# Fitting a minibinder to a ketosteroid isomerase-like protein

The binder covers a surface formed by two helical stretches, an adjoining loop and a short strand on a ketosteroid isomerase-like protein from Streptomycetaceae. Nonpolar side chains lie there alongside polar and charged ones. The binder is a helical protein of 71 residues.

Target sequence: MHSINFNEGTTMSASVIQFFYEAMKSQDPAALATSLADDVVIAEPSALPYGGTTTSRDEFFQKVPGWLNQFSTWQFVEGEIFGDGDRLAGLWSAVFTAHASGETFRYQQFERYEVRGRAISKVDVYQSDTQGLIDFFKKNGPAW

Starting binder sequence: SSDRAEVLFVIRMALFQAPNNAESLRNAIRFAAPRFKDVGDYVRDIDLDSLDAEEARKLAEELLRMVEASQ

At the outset, the binder's first helix lays F9, V10, M13 and A14 against a patch comprising target P29, A30, L32, F61, V64 and L68. Its second helix meets the target between Q27 and T34. All structures here are models, and every statement about binding is a prediction computed from them rather than a measurement.

## 1. A14F and A18S

Together, A14F and A18S are predicted to weaken binding sharply. In the starting design, binder A14 rests against target P29, and A18, in the following loop, grazes target Q27. The variant cannot be placed reliably on the target. A phenyl ring may be too large for the space beside the proline, though the serine could also contribute.

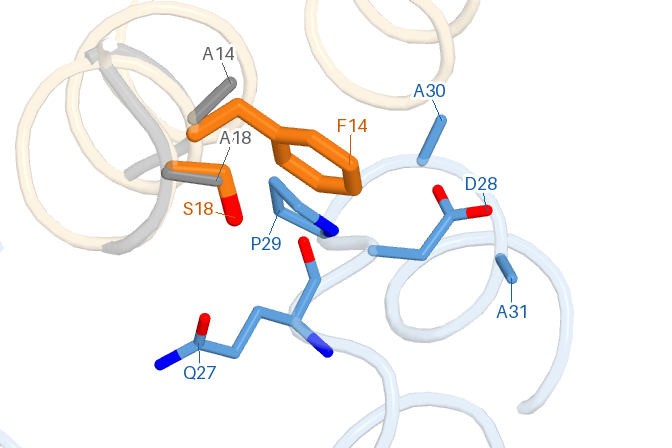
A14F and A18S, overlaid on the earlier pose near target Q27 and P29, with old side chains gray, new ones orange and target residues blue. These views use one predicted model apiece and draw its polar contacts as dashes; the text counts only contacts that most of the models share.

## 2. S2N and Q17E

Pairing S2N with Q17E is predicted to destabilize the complex greatly. Binder S2 only brushes target D58, whereas Q17, on the first helix, lies against target Q27 and shares a backbone hydrogen bond with it. No dependable pose emerges. Glutamate preserves glutamine's shape, but its charge may be unwelcome near target D28.

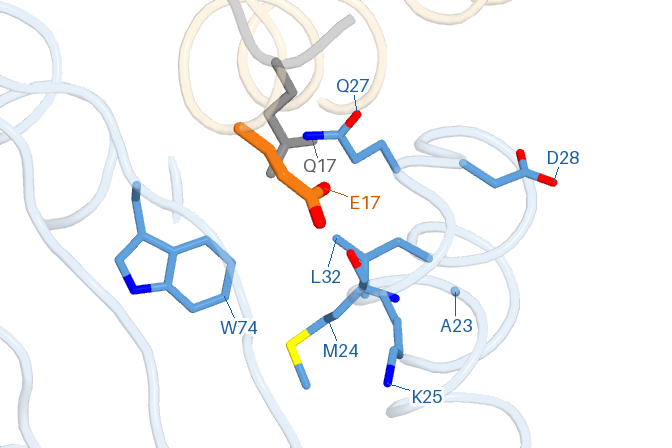
Q17E beside target K25, Q27 and D28.

## 3. E6F, F9W and M13I

The design with E6F, F9W and M13I is predicted to bind far more weakly. These first-helix substitutions remove a salt bridge to target R57, enlarge the ring facing target L32, F61 and V64, and put a branched side chain where methionine met target P29, V64 and L68. Crowding is plausible, but the new arrangement is too uncertain to show it.

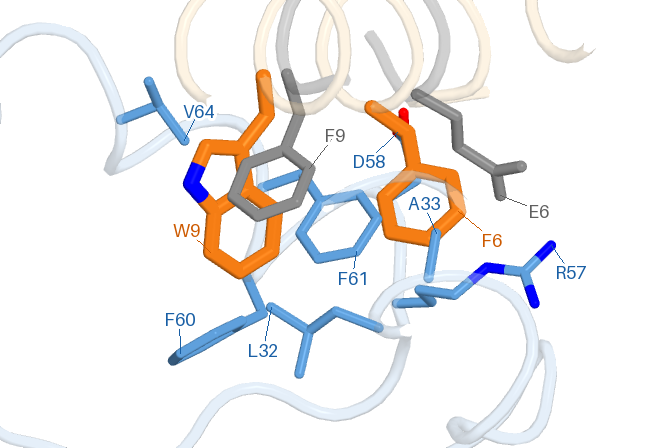
E6F and F9W, overlaid on the earlier pose near target L32, R57 and F61.

## 4. A18G and F31K

A18G with F31K is predicted to weaken binding severely. F31, on the binder's second helix, covers target A30, A33 and T34, small residues that probably suit a ring better than a charged lysine. Glycine may also loosen the binder's loop. The variant finds no convincing position, and the starting sequence remains the working design.

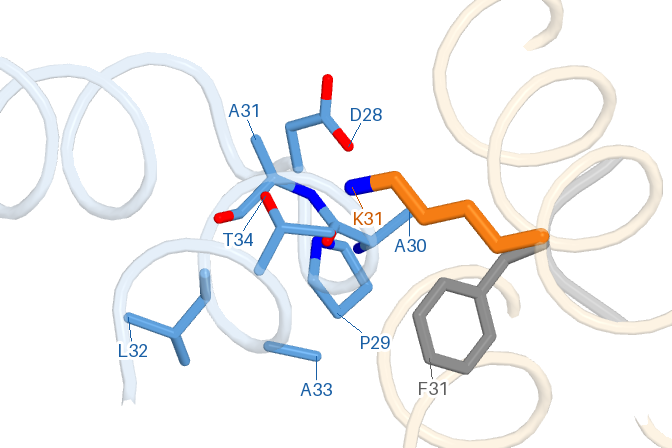
F31K, overlaid on the earlier pose near target A30, A33 and T34.

## 5. E6V, S24A and E62R

Combining E6V, S24A and E62R is predicted to strengthen binding greatly, and this becomes the working design. Binder E6 formed a salt bridge with target R57 but also lay near the like charge of target D38. Valine sits against target R57 and F61, with a backbone hydrogen bond to D58. Trading mixed electrostatics for compact packing may explain the gain, although valine is not tested alone. Binder A24 loses serine's hydrogen bond to the backbone of target Q27, and position 62 has no lasting contact before or after.

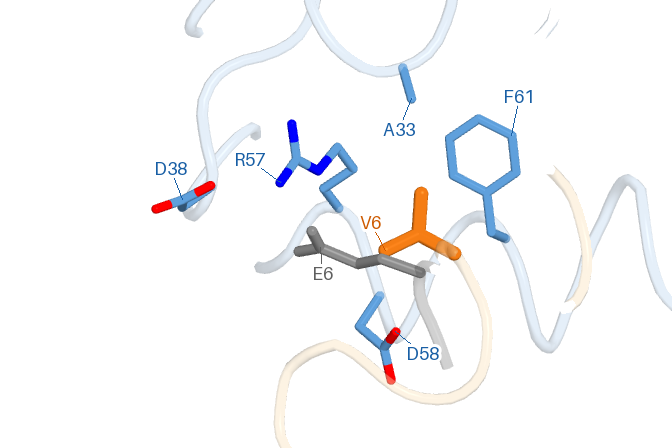
E6V among target D38, R57, D58 and F61.

## 6. N27D and D38A

N27D and D38A are predicted to stabilize the complex, and both are carried forward. Binder N27 only skimmed target A30 in the working design, and neither new residue holds a contact. The binder shifts: F9 gains target A33 and V64 while leaving P65, M13 gains target L68, and F31 leaves target A33. The substituted residues' own contacts do not explain the improvement.

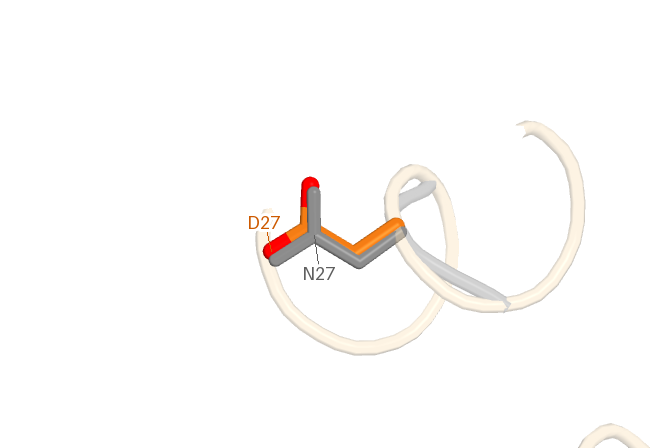
N27D, with the old binder overlaid on the new pose and no target residue near enough to draw.

## 7. E23R and F31Y

With E23R and F31Y on the second helix, the complex is predicted to be much less stable. Binder R23 scarcely reaches target D28, while Y31 keeps the contact with target A30 and adds A33. These contacts do not account for the loss, though burying a hydroxyl without a partner could be costly.

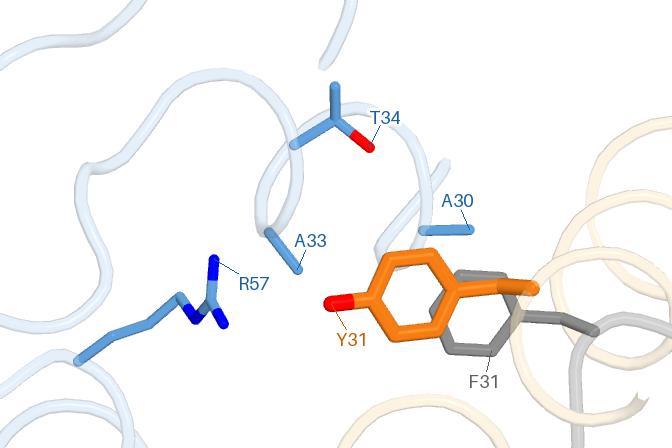
F31Y near target A30, A33 and T34.

## 8. R12W and F16T

Introducing R12W and F16T is predicted to weaken binding substantially. Binder F16 spanned target L68 and F71 through W74, and threonine retains none of this. W12 reaches target N69, where arginine had only grazed P65 and L68, but the binder moves and F9 loses target P29, L32 and A33. The new ring apparently cannot make up for the lost packing.

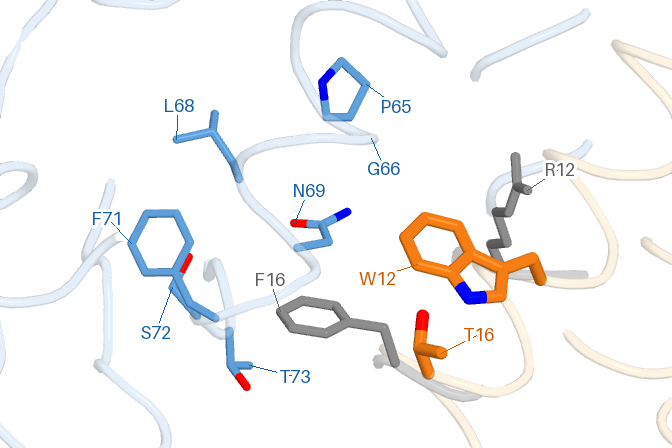
R12W and F16T near target L68, N69, F71 and T73.

## 9. F9T, V10K and Q17N

F9T, V10K and Q17N are predicted to destabilize the complex severely. Binder F9 lay among target P29, L32, A33, F61 and V64, with V10 against target P29 and A30 and Q17 against target Q27. The variant has no reliable placement. Removing the ring and adding a charge beside it probably spoils the nonpolar face, while asparagine shortens the reach of position 17.

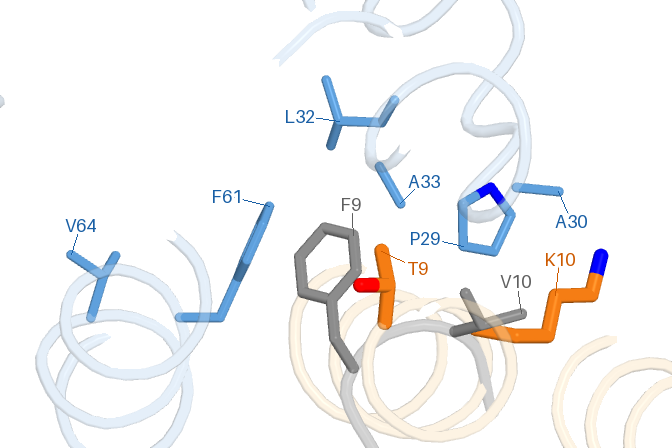
F9T and V10K near target P29, A30, L32 and F61.

## 10. F9V and R12M

A large weakening of binding is predicted for F9V with R12M. Valine touches target F61, V64 and P65 but misses P29, L32 and A33, and methionine loses arginine's faint contacts. Binder F16 also parts from target L68, F71 and T73. Thinner packing along the first helix is a likely cause.

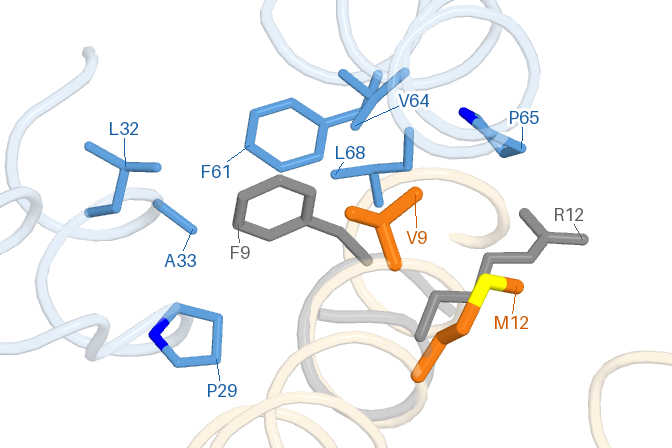
F9V and R12M near target F61, V64, P65 and L68.

## 11. F9Q and P34E

F9Q with P34E is predicted to strengthen binding, giving a new working design. The binder shifts, and Q9 lies along target F61, P65 and G66 while hydrogen bonding to N69. Binder R4 gains a backbone hydrogen bond to target D58, although M13 and F16 lose target L68 and F16 also loses F71.

Glutamine may suit this pose because its methylenes can pack while its amide reaches a polar partner. Binder position 34 has no lasting contact in either form, but removing a helical proline could matter too.

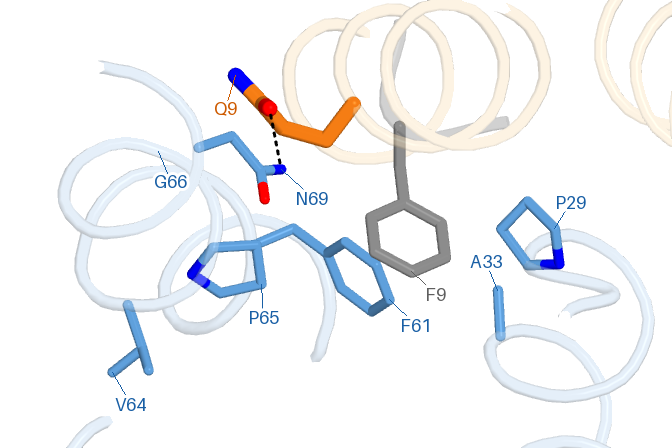
F9Q beside target F61, P65, G66 and N69.

## 12. Q9F and F31N

Q9F together with F31N is predicted to destabilize the complex greatly. Restoring phenylalanine removes the amide that bonded to target N69, and asparagine replaces the ring covering target A30 and A33. No trustworthy pose results. Since earlier working designs accommodate F9, suspicion falls partly on position 31.

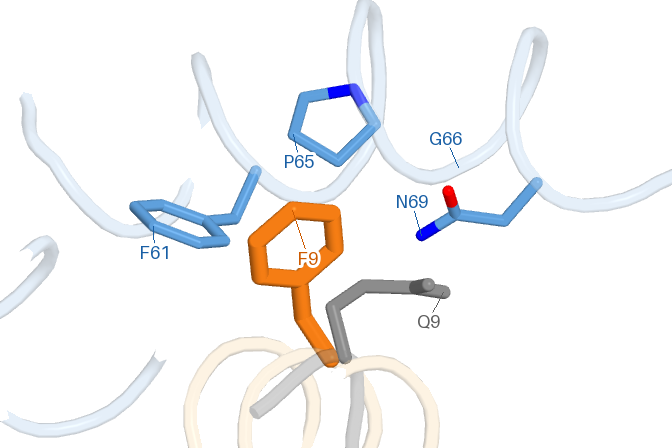
Q9F, overlaid on the earlier pose near target F61, P65 and N69.

## 13. R4A, A5Y and Q17N

Binding is predicted to weaken markedly with R4A, A5Y and Q17N. Binder position 4 loses its backbone hydrogen bond to target D58. Y5 keeps its own, but packs against target F61 and Q62 instead of D58 and Q62. N17 only brushes target T73, on which glutamine rested, and Q9 loses target P65. The bulky tyrosine, the shorter amide or both may disturb the seating of the helix.

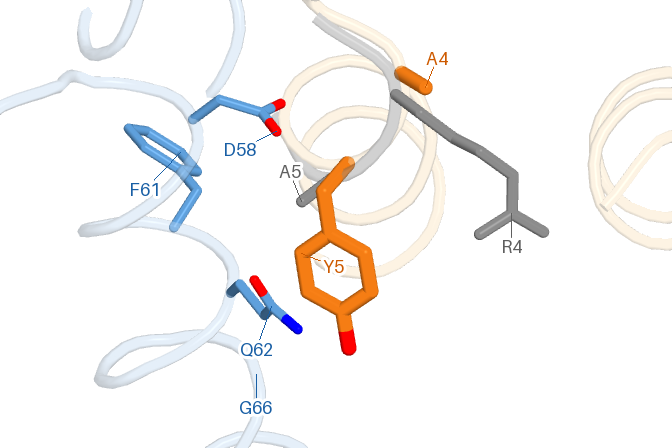
R4A and A5Y near target D58, F61 and Q62.

## 14. V6I, A18Q and F31S

V6I, A18Q and F31S are predicted to destabilize the complex sharply. Isoleucine adds bulk where valine met target R57 and F61, glutamine enlarges a loop residue that hardly touched target Q27, and serine takes the ring away from target A30 and A33. The pose is uncertain, but lost aromatic packing would be consistent with designs 4 and 12.

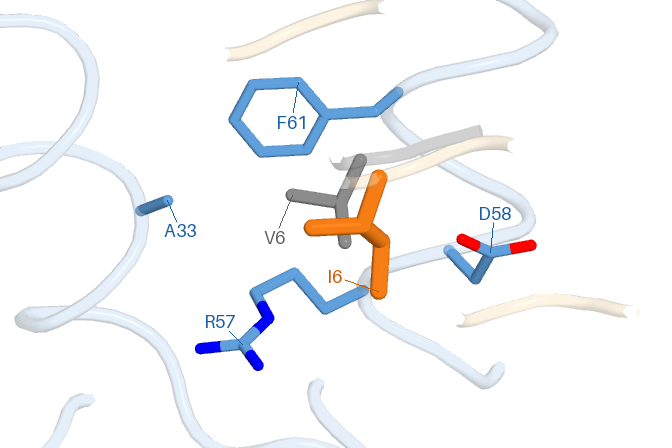
V6I, overlaid on the earlier pose near target R57, D58 and F61.

## 15. Q17D and A24H

For Q17D with A24H, the prediction is much weaker binding. In the working design, binder Q17 rests on target T73 and A24 on target D28. Aspartate is shorter than glutamine and charged, and histidine may not fit alanine's space. Without a credible pose, both explanations remain tentative.

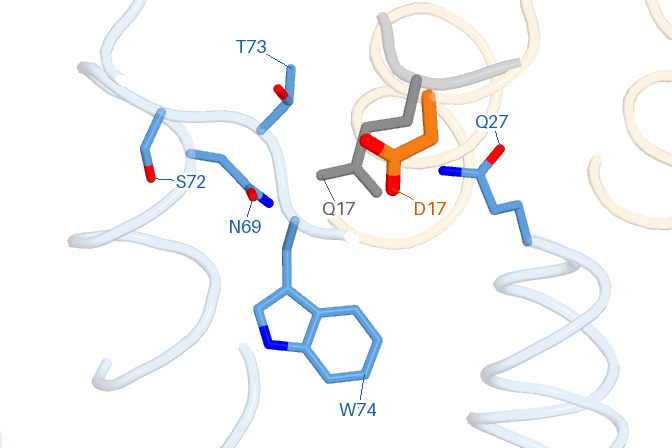
Q17D, overlaid on the earlier pose near target Q27, T73 and W74.

## 16. Q17E and R35E

Q17E and R35E are predicted to destabilize the complex considerably. Binder E35 replaces a like-charge approach to target R57 with a salt bridge, but now lies near target D38, much as E6 once did. E17 only grazes target Q27, T73 and W74, and binder A24 loses target D28. The salt bridge seems too little to offset these costs.

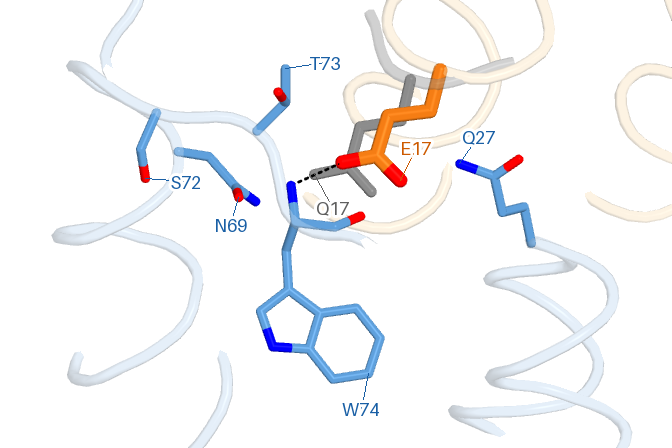
Q17E near target Q27, T73 and W74.

## 17. V10A, A14S and Q17A

The combination of V10A, A14S and Q17A is predicted to weaken binding greatly. It trims the side chain covering target P29 and A30, adds a hydroxyl beside that proline, and removes the glutamine lying on target T73. The variant cannot be positioned with confidence, perhaps because too little complementary surface remains.

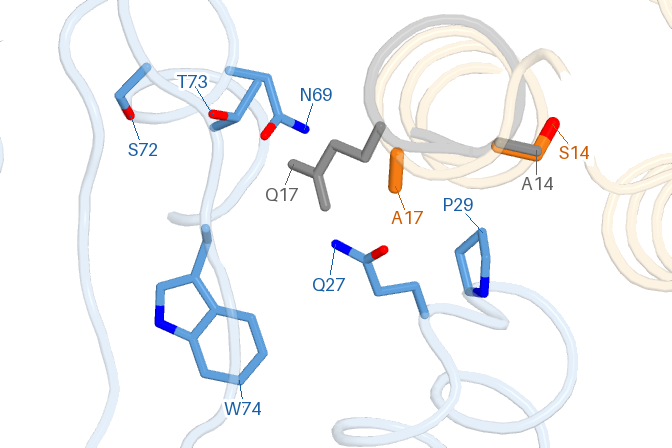
A14S and Q17A, overlaid on the earlier pose near target Q27, P29 and T73.

## 18. Q17T and A28L

Q17T with A28L is predicted to destabilize the complex strongly. The binder adopts a different pose, with T17 against target Q27, P29 and L32 rather than T73. L28 holds no contact, whereas alanine lightly touched target A30. Either the branched threonine or the larger leucine could drive the rearrangement.

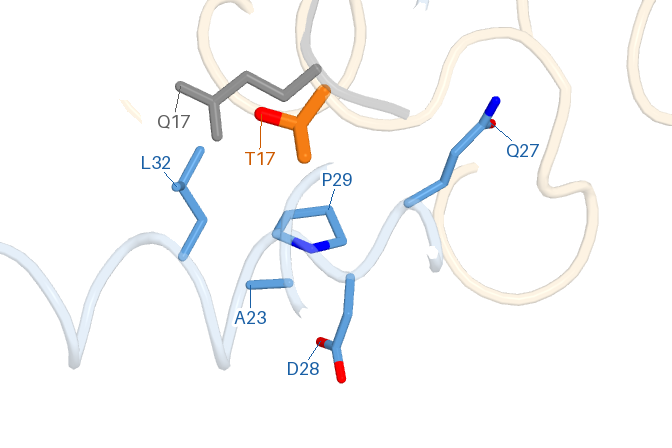
Q17T near target Q27, P29 and L32, with the old binder overlaid on the new pose.

## What the target asks of a binder

Design 11 is the best overall and is predicted to bind far more strongly than the start. It carries E6V, F9Q, S24A, N27D, P34E, D38A and E62R.

Final binder sequence: SSDRAVVLQVIRMALFQAPNNAEALRDAIRFAAERFKAVGDYVRDIDLDSLDAEEARKLAERLLRMVEASQ

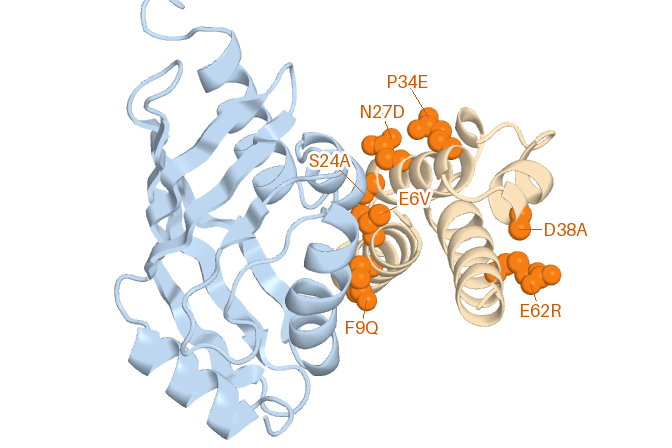
The whole final complex, with the target pale blue, the binder pale orange and side chains that differ from the start as orange spheres.

The predictions favor a first helix seated by backbone hydrogen bonds from binder positions 4 to 6 to target D58. Along it, they favor compact valine at 6 against target R57 and F61, glutamine at 9 reaching target N69, nonpolar V10, M13 and A14 around target P29, and glutamine at 17 on target T73. On the second helix, they favor small A24 beside target D28 and phenylalanine at 31 over target A30 and A33.

They disfavor every design that replaces binder Q17 or F31, even conservatively, as well as those with a large or polar residue at 14 or a charged or smaller one at 10. An acidic partner for target R57 deserves caution because target D38 lies nearby, although binder D3 occupies such a position in the best design. Since every substitution comes with others, these preferences are inferred from combinations.